Interviewer: The target is the Ras-associating domain of mouse afadin: FHGVMRFYFQDKAAGNFATKCIRVSSTATTQDVIETLAEKFRPDMRMLSSPKYSLYEVHVSGERRLDIDEKPLVVQLNWNKDDREGRFVLKNEND

The starting minibinder is: SDIDLKFERDKNGNYVIYFIDKRGRLVKTVILTPDDWERLSERLKEIARANGEVIYSVDEDDVAFYNQLLGYPAFLKILYEVKQ

Co-folded model of the target and the binder:
Amino acid sequence: FHGVMRFYFQDKAAGNFATKCIRVSSTATTQDVIETLAEKFRPDMRMLSSPKYSLYEVHVSGERRLDIDEKPLVVQLNWNKDDREGRFVLKNEND
Amino acid sequence: SDIDLKFERDKNGNYVIYFIDKRGRLVKTVILTPDDWERLSERLKEIARANGEVIYSVDEDDVAFYNQLLGYPAFLKILYEVKQ
């Protein structure tokens, strides 16, 4: 199955969060999602070298980095009710 | 209710949005000219900015997300507003 998910990326130059949505397969991995988002958010950032991005789930209780083989849509569906207000944040680890 | 969207481009470059219920039945069709699509895109960017967020570009997946977020009646109202 598929779902439409929203992802956040902090634009440090602008001091705010950019958002982008993608349709995600239940079998799509963290790596698949990161590759798609990197192309959609900042195509020009790929011109120099491939930046290292990681995907985080962020909740009031804290944040966790997803492993590259996790499936973000499945992770989202397994969130507890108390964590239903969580966000997925793409972070550039080279900053 | 759970209304899903499917997207096509027609021969004139319009965006055709099919609203599909959970049984796969076509509930509604809305056609947006390229100008209508640009107005929709700007409207979604305005909604995002009102919440402290930025959308640099809007594609089908963003639109589908906002249909889920706002709900079918509210989203359909926005579509008709941008067509005026």

Where do they meet?

Designer: Mainly along the target's strands. A binder loop pairs its V54 backbone with target F17 and T19. Binder E53 forms a salt bridge with target R6, while D59, D61 and D62 engage the target's K20 and K40. Binder F65 rests against target V4, R6 and C21. All structures and outcomes here are predictions, not measurements.

Interviewer: I need a binder at least as good as the start. Does F7→V clear that bar?

Designer: Yes, it is predicted to surpass it, and becomes the baseline. Neither side chain holds a target contact, but nearby binder D4 gains a salt bridge and L5 a backbone hydrogen bond, both to target R23. Valine may let this strand settle closer.

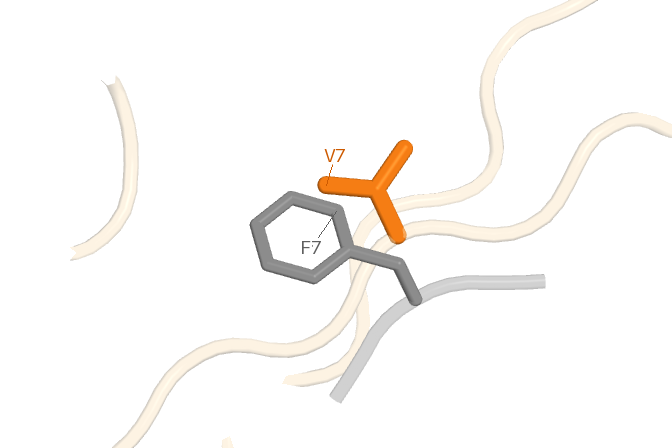
F7→V, with no target residue close enough to draw; close-ups show old side chains gray, new ones orange and target residues blue. In every panel, a dashed line is a polar contact in that particular model; the description keeps to bonds found in a majority of the models.

Interviewer: L5→A with I55→P would impair recognition. True?

Designer: Not true; predicted recognition stays about steady, and the baseline stands. Alanine keeps the backbone bond to target R23, and proline, like isoleucine, only grazes target T19.

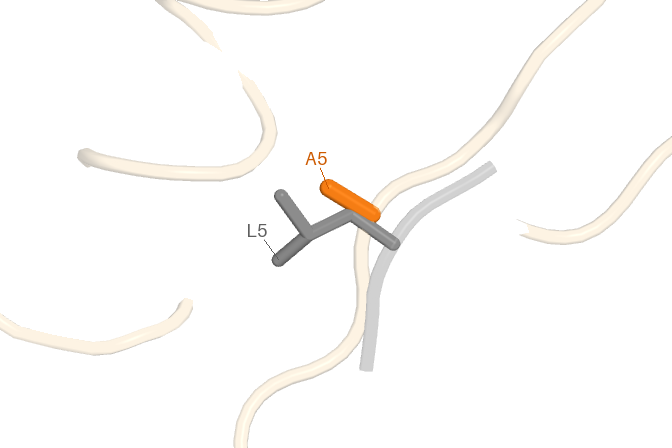
L5→A, with no target residue within drawing range.

Interviewer: How would binding shift with F65→W?

Designer: It is expected to change little, so phenylalanine stays. Tryptophan loses target M5 but still covers V4, R6 and C21, suggesting room for a larger ring.

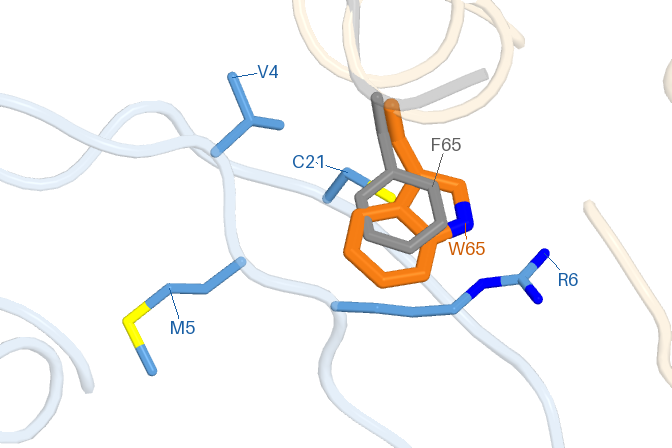
F65→W with target V4, M5, R6 and C21.

Interviewer: Does the mutant with K6→E and I31→T at least match the baseline?

Designer: No, its predicted binding falls short. Glutamate might seem a better neighbour for target R23, but it loses lysine's packing there, and binder D4's salt bridge goes too. Position 31 has no lasting target contact, though its substitution could contribute.

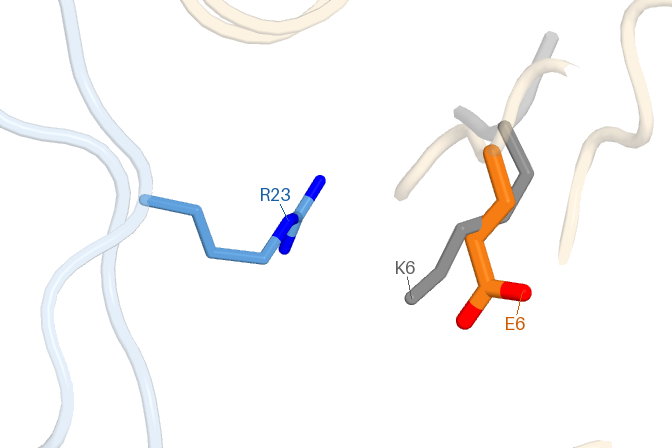
K6→E with target R23.

Interviewer: I55→E with F65→W would impair recognition. True?

Designer: Not true; modelled recognition holds roughly level, and neither is kept. Glutamate adds a salt bridge to target R6 and a hydrogen bond to T19, while tryptophan again loses target M5. The extra bonds bring no net benefit.

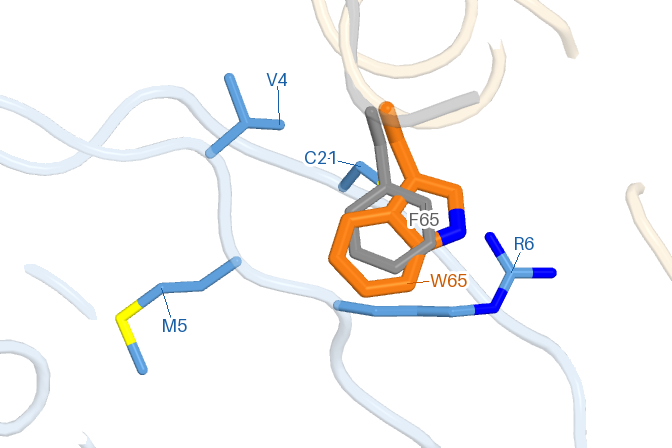
F65→W beside target V4, M5, R6 and C21.

Interviewer: How would binding shift with R25→K and F65→Y?

Designer: It is predicted to weaken. Position 25 makes no stable target contact either way. Tyrosine loses target M5, but so does tryptophan without harm. Its hydroxyl may suit this patch poorly, though neither substitution is isolated.

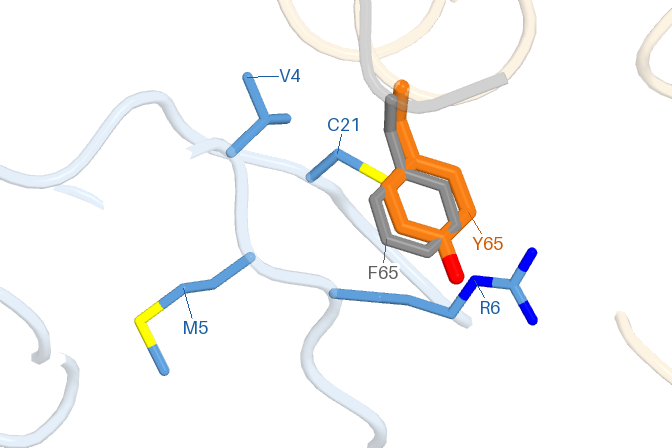
F65→Y with target V4, M5, R6 and C21.

Interviewer: Does K6→R with P73→E clear the bar?

Designer: Yes, it beats the baseline in prediction, and both join V7. Arginine still lies against target R23 despite their like charges, as flat guanidinium groups can. Position 73 has no steady partner on the target, while binder A64 gains contact with target V4. Either substitution could be responsible.

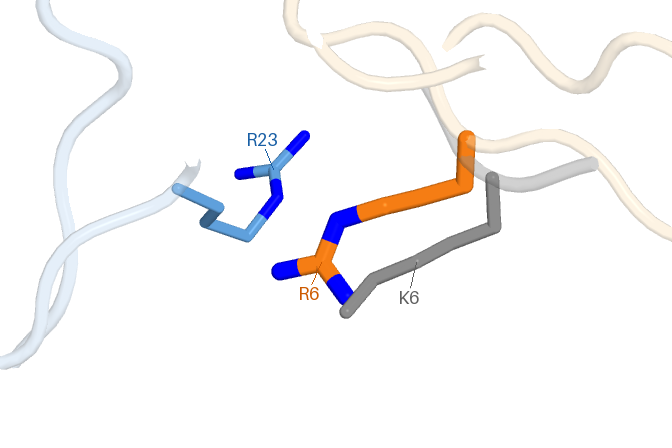
K6→R with target R23.

Interviewer: L5→W would impair recognition. True?

Designer: True, and the predicted loss is large. Target R23 loses its backbone-mediated bond with position 5 and its contacts with binder D4 and R6. Since alanine preserves that bond, tryptophan's bulk probably displaces the strand.

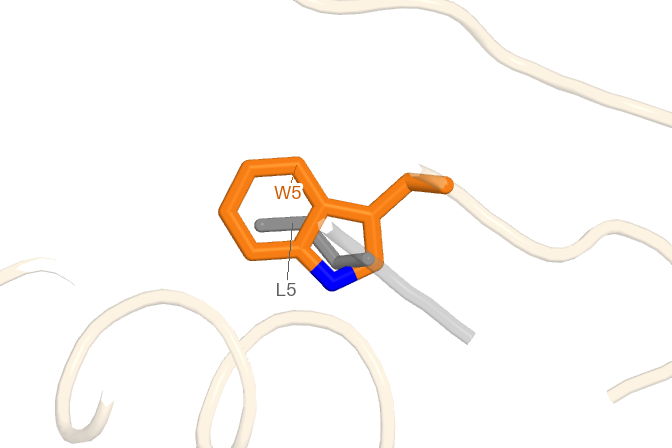
L5→W, with no target residue near enough to show.

Interviewer: How would binding shift with D61→Y and Q68→K?

Designer: It is expected to weaken sharply, with no reliable bound arrangement. Aspartate pairs with target K40, touches I22 and hydrogen-bonds to the R23 backbone, whereas glutamine merely brushes target V4. Replacing the small acid is the likelier cause, though that is inference.

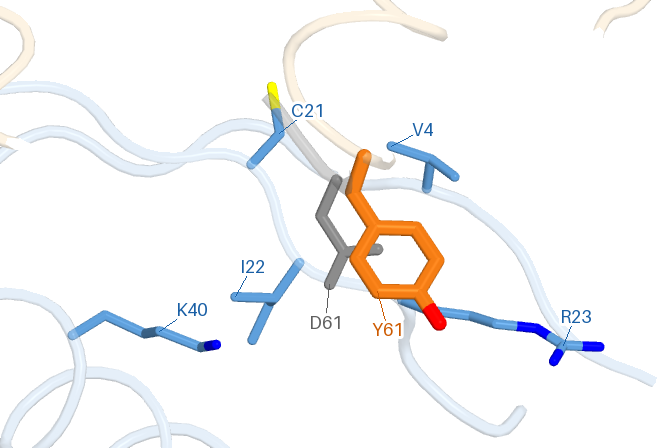
D61→Y with target V4, C21, I22, R23 and K40.

Interviewer: Is the mutant with I55→L and F65→W at least as good as the baseline?

Designer: No, it is predicted to fall short. Both positions keep their contacts, but binder Y56 trades target D11 and A18 for T19 and F41. The contacts offer no clear explanation.

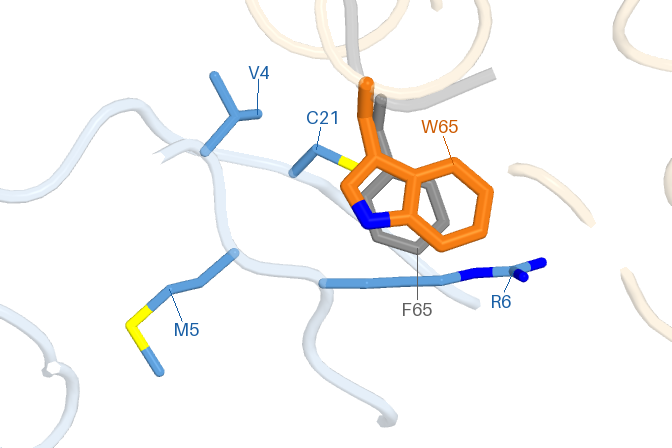
F65→W among target V4, M5, R6 and C21.

Interviewer: S57→N with L69→F would impair recognition. True?

Designer: True; computed recognition suffers greatly. Asparagine keeps the backbone bond to target K20 but loses serine's other hydrogen bond to it. Phenylalanine loses leucine's faint touch on target R6. Serine's short hydroxyl may fit the lysine particularly well, but either substitution could matter.

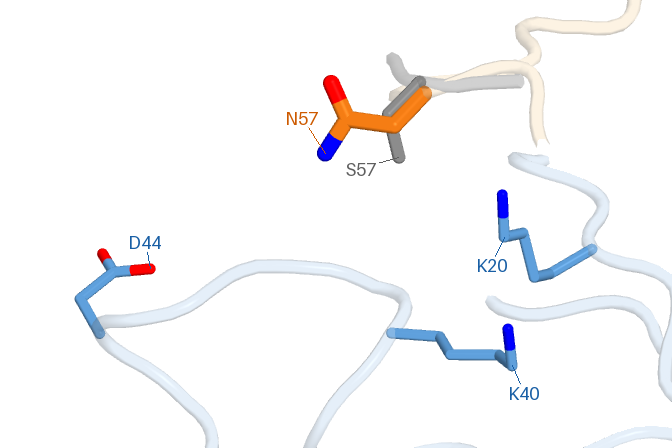
S57→N with target K20, K40 and D44.

Interviewer: How would binding shift with I55→N and D59→W?

Designer: Predicted binding drops steeply, and the binder's placement becomes uncertain. Isoleucine hardly reaches target T19, but aspartate bridges target K20 and K40. A bulky, neutral ring cannot replace those charge pairs, making it the stronger suspect.

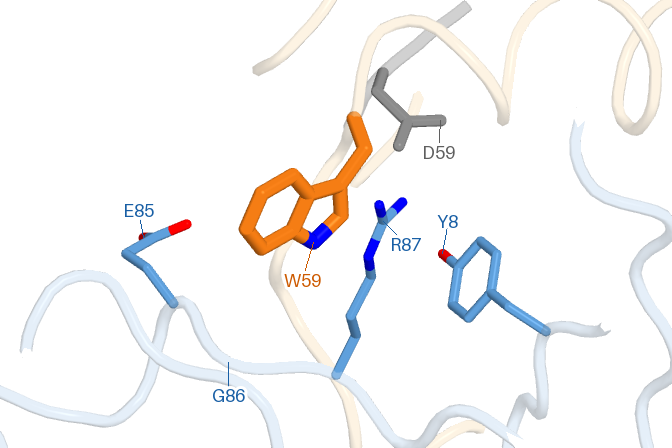
D59→W, with the old binder laid onto the new pose, and target Y8, E85, G86 and R87.

Interviewer: Does Y56→H with F65→L clear the bar?

Designer: No, it falls far short in prediction, without a trustworthy docking position. In the baseline, tyrosine hydrogen-bonds to target D11 and touches A18, while phenylalanine covers the patch around target V4. Smaller replacements may fail at either place.

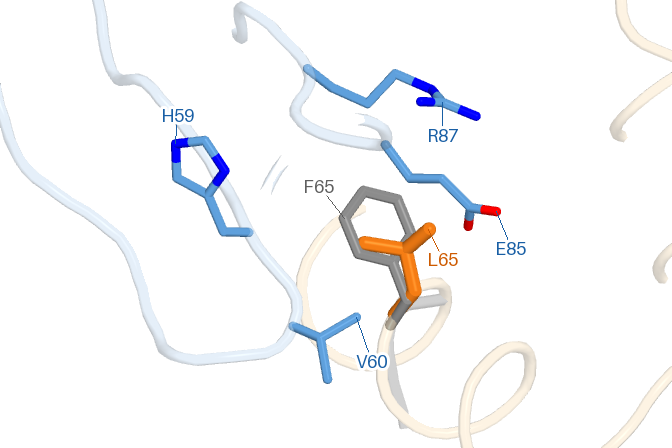
F65→L, with the old binder laid onto the new pose, and target H59, V60, E85 and R87.

Interviewer: F65→M would impair recognition. True?

Designer: True, severely so in the model. This substitution alone leaves no dependable complex. Methionine is hydrophobic but flexible, so the surface formed by target V4, M5, R6 and C21 appears to want a flat ring. That fits tryptophan and tyrosine staying in place there.

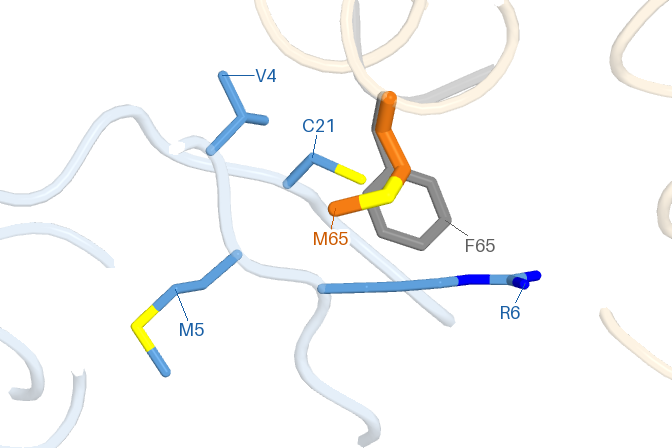
F65→M with target V4, M5, R6 and C21.

Interviewer: How would binding shift with S41→A and I55→P?

Designer: It is predicted to strengthen, and both are kept. Binder position 41 has no persistent target contact, and proline only skims target T19. Binder Y56 leaves target D11 and A18 for F9, F41 and a backbone bond with T19, while binder D61 loses its bridge to target K40. Alanine may stabilize its helix and proline stiffen the loop. However, similar Y56 movements accompany neutral and weaker mutants, so the contacts don't settle the cause.

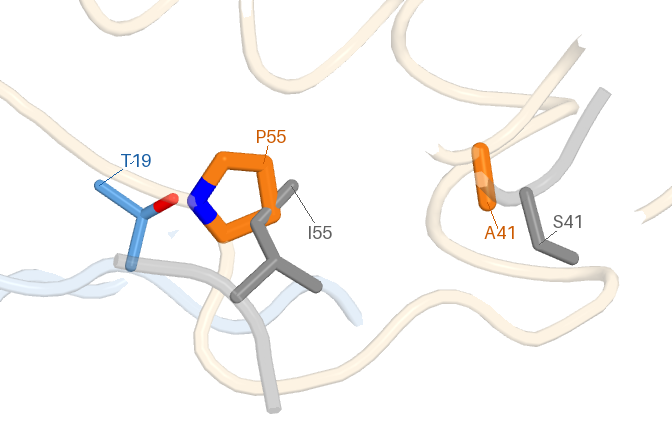
I55→P and S41→A with target T19.

Interviewer: Which design comes out best overall?

Designer: The one carrying K6→R, F7→V, S41→A, I55→P and P73→E, predicted to bind far better than the start: SDIDLRVERDKNGNYVIYFIDKRGRLVKTVILTPDDWERLAERLKEIARANGEVPYSVDEDDVAFYNQLLGYEAFLKILYEVKQ

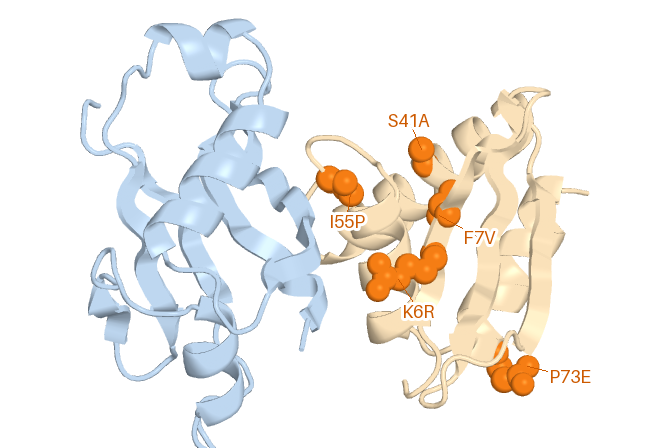
The final complex, target pale blue and binder pale orange, with side chains that differ from the start as orange spheres.

Interviewer: What does this target want from a binder?

Designer: The predictions favor acids facing its basic residues: binder D4 for target R23, E53 for target R6, D59 for target K20 and K40, and D62 for target K20. They favor keeping the small hydrogen-bonding side chains of binder S57 and D61, although that evidence comes from paired substitutions. Binder position 65 does best with phenylalanine or, less consistently, tryptophan. In the final loop, V54 and Y56 pair their backbones with target T19, and the tyrosine nestles against target F9, F41, R42 and M45.

The binder's first strand is favored with valine at 7 and, more tentatively, arginine at 6. The predictions argue against tryptophan at 5, large rings replacing the aspartates at 59 and 61, and a nonaromatic side chain at 65.